Q: How does the starting minibinder sit on its target, a PA2169 family four-helix-bundle protein from Sphingobacterium?

Target: MDAVKKTVDLTNQLIGINNDRQTWYTKALNELTGIENLDLKSILEELLEQAKKFANELSPFVVINGQEPATNTTISGRFQFFWSDIRSTLAQLERKQLLVECEQIENTTRDLYKNVLDHAPHLSDKLVTVLQTQVEIHHMSYEKIHALK

Starting binder: DDDDDDDDFRRRVRRELVRFFLDLLEFSRQFRLDMILNGLEDEDSDEELERRLRRRIRRFLRSVARE

Backbone model:
């Protein structure tokens, strides 16, 4: 029971960071304009769809254990105010600064996955396979952001 | 009385706000993950996270106000 709860809670943290990624990239994409940003827009769209897919792939491991997948972002309630301001700020960020900030949320994502895979006891083989595949896919996308810097 | 100075200040504050937000996101996720991995996740850990987030927010707001 404790091992199942820990697995559900860890999985929900990974769903949560992917929800954070979805919110971030949705806001960034709404503000990107200009033909000089088409390559950046394409990569951010890829990351948005990746975050959706990752969350969807993890949800069964929460639901099958009788729990609800996380639906909130990392910072909810009192921080909804910041999400509103982030859209306005993203509209005025230079391309280089936007790439730096995208890289930061992707680094956080990579580090959370690494911590779960390195330290979580008793993950099922099926879940480990899903996480390892997501890490590999994420790494390829991360390299695209890094190359654009 | 130069609008460029106000615009520069606004841009810097906006960059700092975005960076601070992403720092909070990272801290919150890492804190919760650590509590889960160490078997310490409960209502007390939620309250501790809230206290730490509020402290970070107050510190940030003070630093922006002093500039």
């Amino acid at each position: 029971m404790d091992a199942v709860k820990k697995t559900v809670d860890l999985t929900n943290q990974l769903i949560g960071i992917n929800n954070d990624r979805q919110t971030w990239y949705t806001k960034a994409l709404n503000e990107l304009t200009g033909i000089e940003n088409l390559d950046l827009k394409s990569i951010l769209e890829e990351l948005l769809e990746q975050a959706k897919k990752f969350a969807n792939e993890l949800s069964p491991f929460v639901v099958i254990n009788g729990q609800e997948p996380a639906t909130n972002t990392t910072i909810s309630g009192r921080f909804q105010f910041f999400w509103s301001d982030i859209r306005s700020t993203l509209a005025q960020l230079e391309r280089k600064q936007l790439l730096v900030e995208c890289e930061q949320i992707e680094n956080t994502t990579r580090d959370l996955y690494k911590n779960v895979l390195d330290h979580a006891p008793h993950l099922s083989d099926k879940l480990v396979t899903v996480l390892q595949t997501q890490v590999e896919i994420h790494h390829m996308s991360y390299e695209k952001i890094h190359a654009l810097k | 009385d130069d609008d460029d100075d106000d615009d520069d200040f606004r841009r810097r504050v906006r960059r700092e706000l975005v960076r601070f937000f992403l720092d909070l996101l990272e801290f919150s996720r890492q804190f919760r993950l650590d509590m889960i991995l160490n078997g310490l996740e409960d209502e007390d850990s939620d309250e501790e996270l809230e206290r730490r987030l509020r402290r970070r927010i107050r510190r940030f707001l003070r630093s922006v106000a002093r500039e």

A: Its first helix runs along the bundle. Binder Val18, Phe21 and Leu22 cover a patch around target Trp24, Trp83 and Ile86, while binder Leu33, Ile36 and Leu37 gather around target Leu10. The second helix reaches target Arg78 and Phe79. All structures and binding effects here are model predictions, so experiments might show otherwise.

Q: With that as the template, does V18N/L22H/Q30H outperform it?

A: No, it is predicted to do far worse, with no reliable placement. Binder Val18 and Leu22 normally rest against target Trp24, so polar replacements may leave that ring poorly covered.

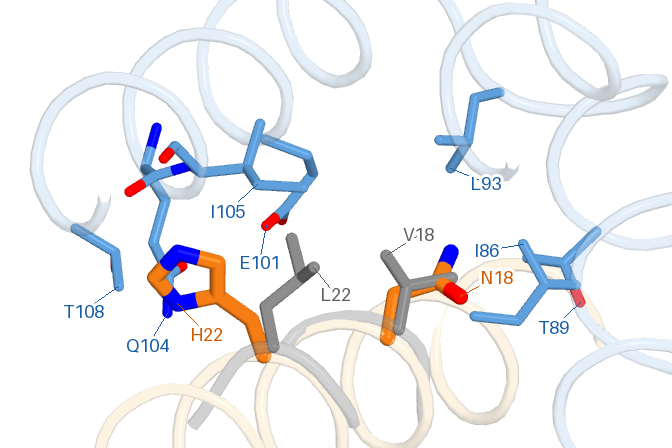
V18N/L22H on the template's pose near target Ile86 and Glu101, with old side chains gray, new ones orange and target residues blue. Dashes in these pictures mark polar contacts in a single prediction; a bond that most other predictions lack is treated as absent in the text.

Q: Would R19H/L25A/E26I make the binder better?

A: Probably not; it looks worse. Binder His19 hydrogen-bonds to target Glu101 and Ile26 meets target Gln104, but Ala25 hardly reaches target Asp20, and binder Asp23 loses its hydrogen bond. The losses may outweigh the gains.

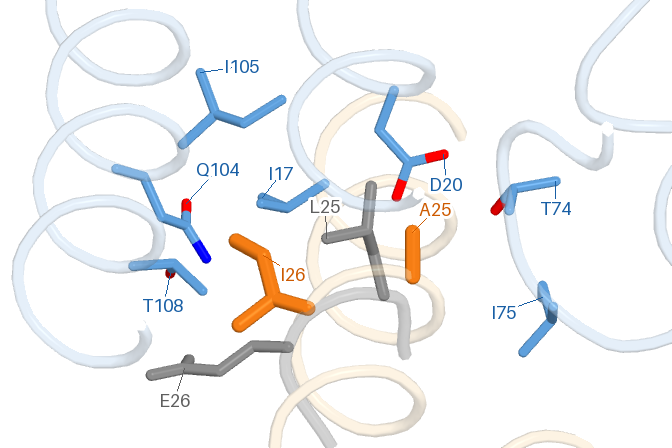
L25A/E26I near target Asp20, Gln104 and Thr108.

Q: Is R19E/R29K/R32F a help, a hindrance or neither?

A: A large predicted hindrance, leaving the pose uncertain. Binder Arg29 bonds to target Gln13, Gly16 and Asp20, a network lysine may not reproduce. R19E also puts negative charge near target Glu101.

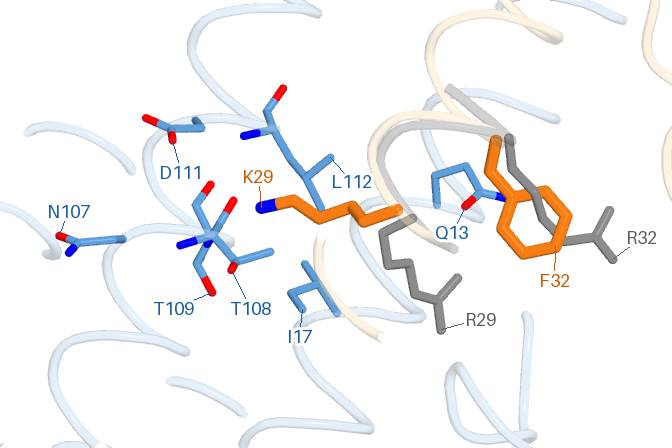
R29K/R32F on the template's pose, near target Gln13 and Leu112.

Q: Is it fair to say L25I/I36M/E41I beats the template?

A: No, it models far worse. E41I removes a like charge near target Asp9, but the other mutations reshape side chains lying against target Asp20 and Leu10. Without a dependable structure, the cause is unclear.

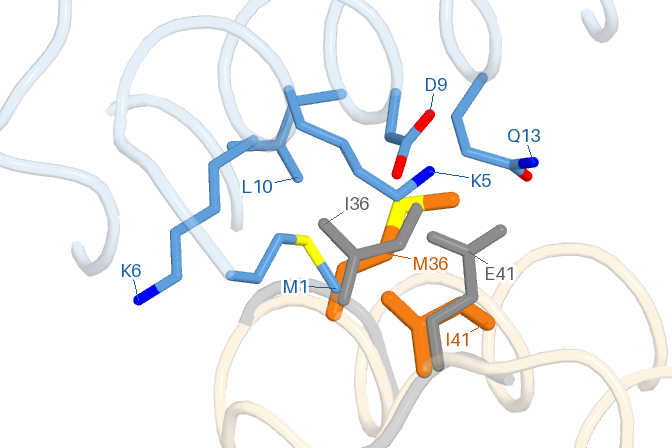
I36M/E41I near target Lys6, Asp9 and Leu10.

Q: Would Q30R/L37A/R54E improve things?

A: Probably not; it looks much worse. Binder Glu54 gains a salt bridge to target Arg78, but Ala37 gives up leucine's contacts with target Leu10, His119 and Ala120. Binder Leu33 loses packing too, suggesting that this end loosens.

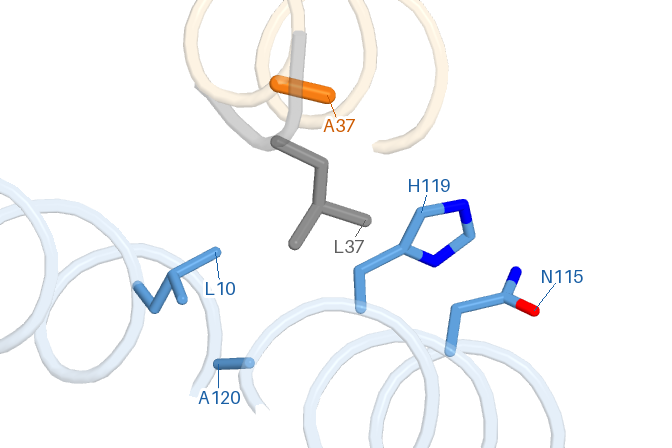
L37A near target Leu10, His119 and Ala120.

Q: What is your verdict on F21W/L37I/R54K?

A: Neither help nor hindrance, as modelled. Binder Trp21 stays against target Phe82 and Trp83, and Ile37 still meets target His119, so similar chemistry seems tolerated. Lys54 makes no lasting contact.

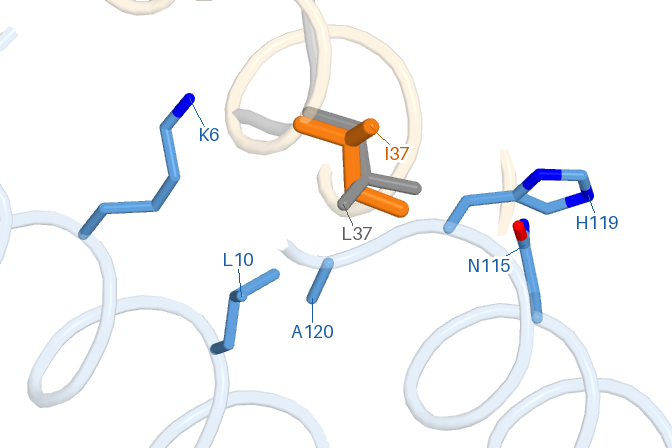
L37I near target Lys6, Asn115 and His119.

Q: Does R29Q/L53M/R66A outperform the template?

A: Yes, it is predicted to, and becomes the new template. Binder Gln29 replaces the salt bridge to target Asp20 with a hydrogen bond and settles against target Ile17 and Thr74. Binder Met53 keeps target Phe79 and adds Ile75, while Ala66 stays off the interface. A neutral amide and a flexible methionine may fit this partly nonpolar surface better, though their effects cannot be separated.

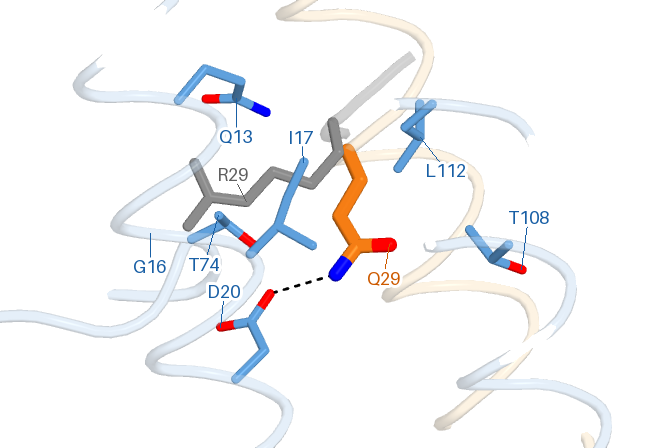
R29Q near target Ile17, Asp20 and Thr74.

Q: Would L33Y/I36K/L37F make it better still?

A: Probably not; it looks far worse and has no convincing pose. The rings may crowd target Leu10 and Val116, while lysine brings charge where binder Ile36 offers nonpolar packing.

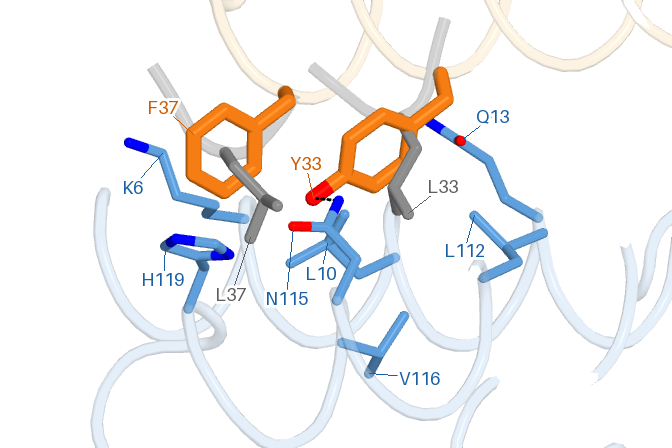
L33Y/L37F near target Leu10, Val116 and His119.

Q: Does R14A/Q29V/E50S help or hinder?

A: It hinders greatly in the prediction, with placement unresolved. Binder Arg14, Gln29 and Glu50 bond to target Gln92, Asp20 and Arg78 respectively, and the shorter replacements probably cannot keep those links.

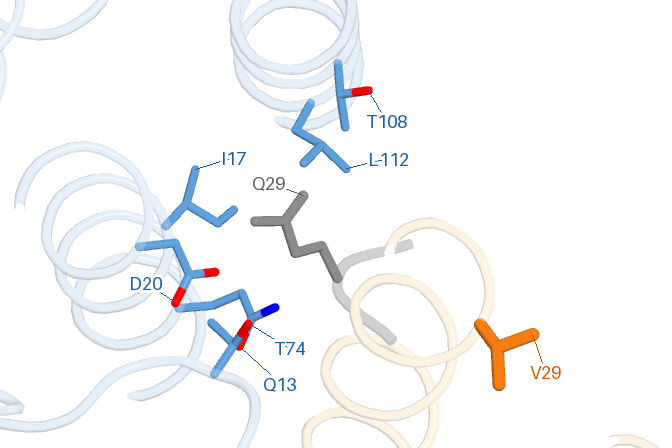
Q29V on the template's pose, near target Asp20 and Thr74.

Q: Does V18H/L22S/Q30F beat the template?

A: No, it is expected to underperform. Binder Ser22 hydrogen-bonds to target Glu101 and Gln104, and binder Phe30 adds packing, but positions 18 and 22 both leave target Trp24 and the binder shifts. The new bonds seem a poor substitute for hydrophobic cover.

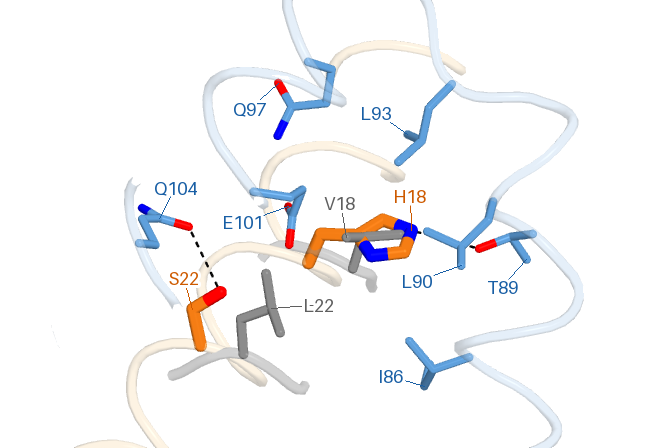
V18H/L22S near target Leu93, Glu101 and Gln104.

Q: Would L25D/L33I/I36W be an improvement?

A: Probably not; it looks far worse, with no trustworthy arrangement. Binder Leu25 touches target Asp20, Ile75 and Trp83, so aspartate would likely face both repulsion and greasy neighbours. Tryptophan may also be too bulky at 36.

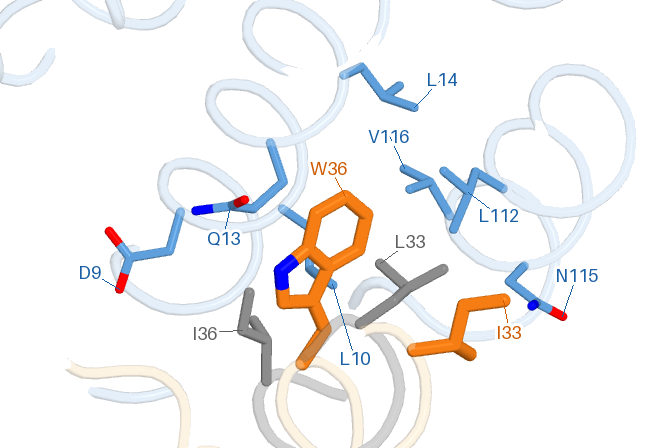
L33I/I36W near target Leu10, Gln13 and Val116.

Q: How do you judge S28Q/R54E/A66S?

A: Neutral, by prediction. Binder Gln28 reaches the backbone of target Thr74 and Ser76, and Glu54 turns repulsion from target Arg78 into a salt bridge. Such exposed bonds may add little, and binder Leu25 loses target Ile75.

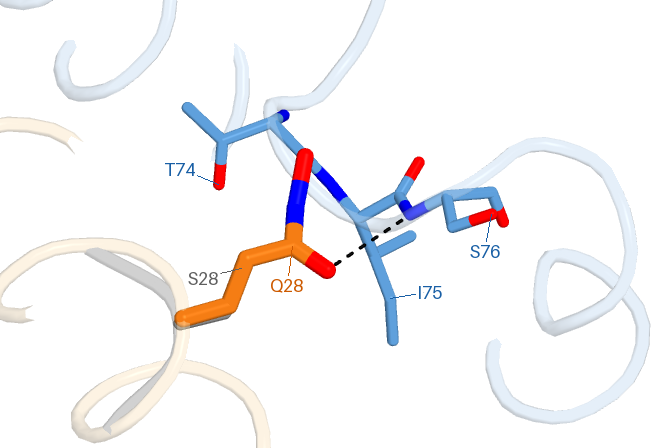
S28Q near target Thr74, Ile75 and Ser76.

Q: Does E26G/S28A/D46E outperform the template?

A: No, predicted performance is on par. Binder Gly26 gives up a hydrogen bond to target Gln104, while binder Arg32 gains one to target Thr74, perhaps compensating. Positions 28 and 46 make little or no contact either way.

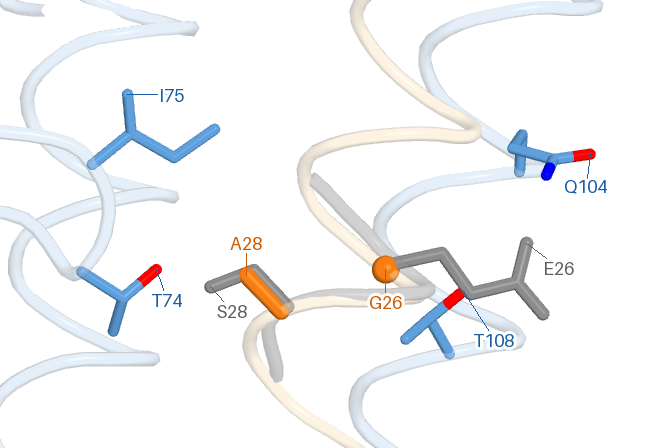
E26G/S28A near target Thr74, Gln104 and Thr108.

Q: Would R32M/I36V/L37E improve the binder?

A: Probably not; it looks much worse, and its position is uncertain. Binder Ile36 and Leu37 both cover target Leu10, so shrinking one and charging the other plausibly undoes that cluster.

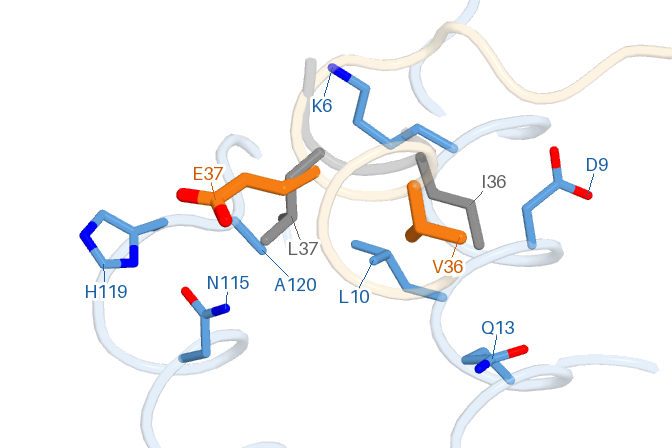
I36V/L37E on the template's pose, near target Leu10 and His119.

Q: Is L22V/L33I/E50D a help, a hindrance or neither?

A: A predicted help, and it becomes the template. Binder Val22 keeps target Trp24 and adds Gln104, binder Ile33 trades target Asn115 for Leu10, and binder Asp50 preserves the salt bridge to target Arg78. Together they may refine shape while conserving chemistry. L33I also appears with L25D/I36W, which points suspicion at those earlier partners.

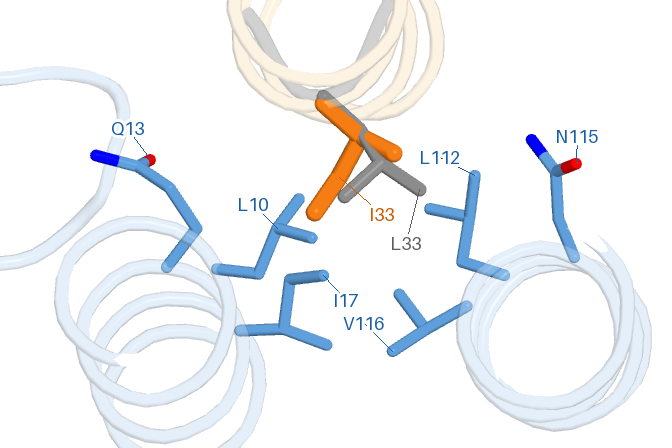
L33I near target Leu10, Leu112 and Val116.

Q: Does L17I/Q30S/R54A beat this template?

A: No, it models about the same. Binder Ile17 still meets target Thr89, and Ala54 keeps target Phe79 while shedding a like charge. Binder Ser30 only grazes target Leu112, suggesting that glutamine's contact there is dispensable.

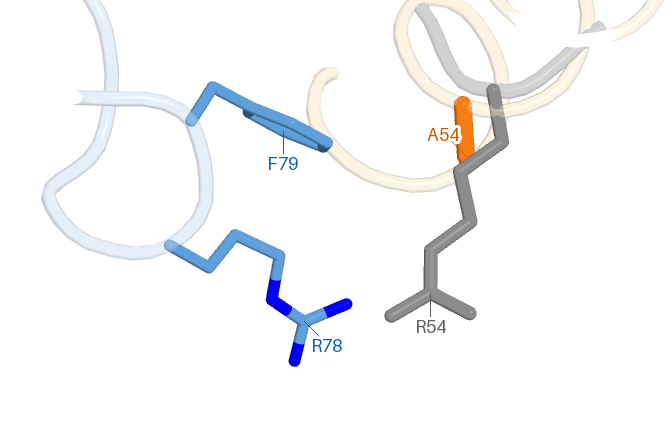
R54A near target Arg78 and Phe79.

Q: Would R15H/L25N/G39D make it better?

A: Probably not; it looks far worse, without a credible pose. Asparagine may serve target Ile75 and Trp83 less well than binder Leu25 does, and replacing binder Gly39 could strain the loop.

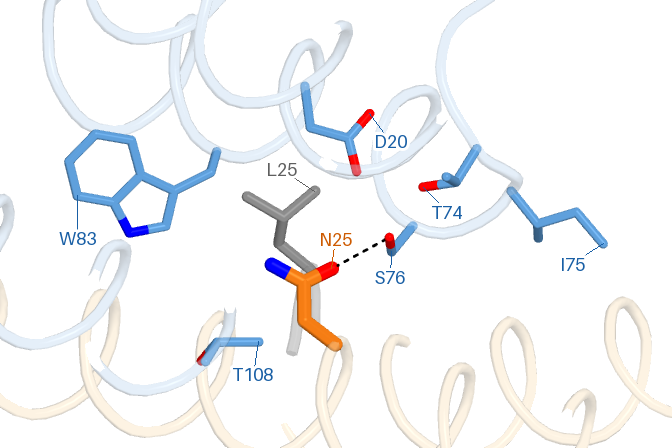
L25N near target Asp20, Ile75 and Trp83.

Q: And your verdict on F20Y/F21V/R32D?

A: A major computed hindrance, with no clear placement. Valine probably cannot fill the space binder Phe21 occupies among target Trp24, Phe82 and Trp83. Aspartate is also unlikely to replace binder Arg32's bond to the target Thr74 backbone.

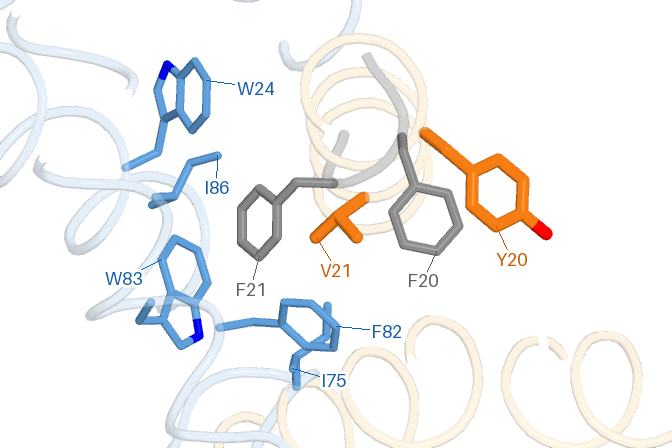
F20Y/F21V on the template's pose, near target Trp24, Phe82 and Trp83.

Q: Does F20Y/V22G/L37Q outperform the template?

A: No, it is predicted to fall far short, and the pose is unreliable. V22G removes the side chain facing target Trp24 and may weaken the helix, while L37Q puts a polar group by target Leu10. Binder Phe20 makes little contact, so tyrosine's role is unclear.

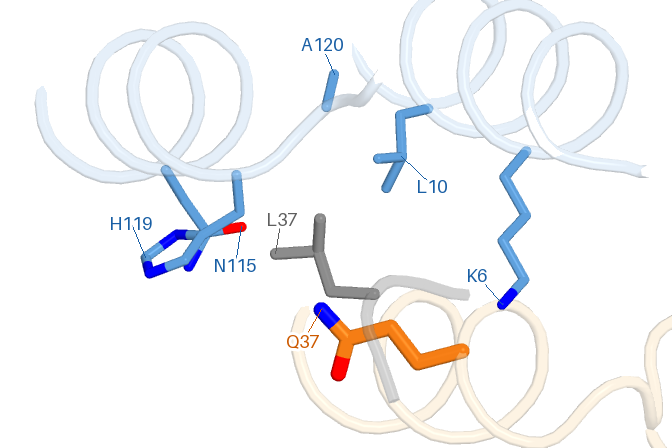
L37Q near target Leu10, His119 and Ala120.

Q: Which design comes out best overall?

A: The one carrying R29Q/L53M/R66A and L22V/L33I/E50D. It is predicted to bind better than the start, with a confidently modelled interface.

Final binder: DDDDDDDDFRRRVRRELVRFFVDLLEFSQQFRIDMILNGLEDEDSDEELDRRMRRRIRRFLRSVAAE

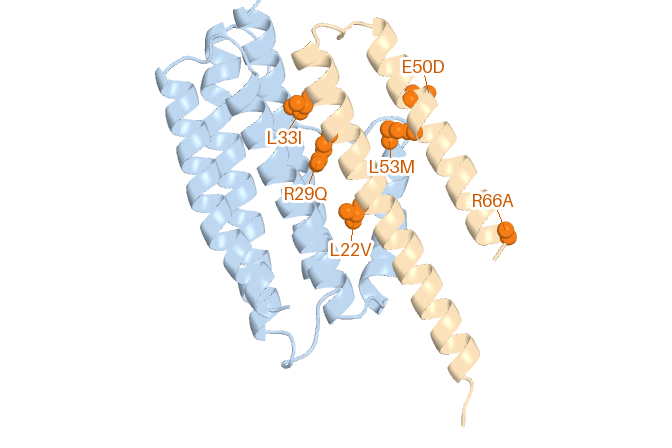
The final complex, with the target pale blue, the binder pale orange and side chains that differ from the start as orange spheres.

Q: What does this target want from a binder?

A: The predictions favor a helix with two hydrophobic clusters. One uses binder Val18, an aromatic ring at 21, valine or leucine at 22, and Leu25 around target Trp24, Trp83 and Ile86. The other uses branched aliphatic side chains at 33, 36 and 37 around target Leu10.

Between them, the favored designs pair binder Gln29 with target Asp20. Their second helix offers an acid at 50 to target Arg78, and Met53 to target Ile75 and Phe79. Binder positions 26, 28, 30 and 54 appear more forgiving.

Because mutations come in groups, individual preferences are inferences. Still, the predictions disfavor making either cluster polar, cutting its side chains to alanine or glycine, or crowding target Leu10 with rings, and added polar bonds do not appear to repay lost packing.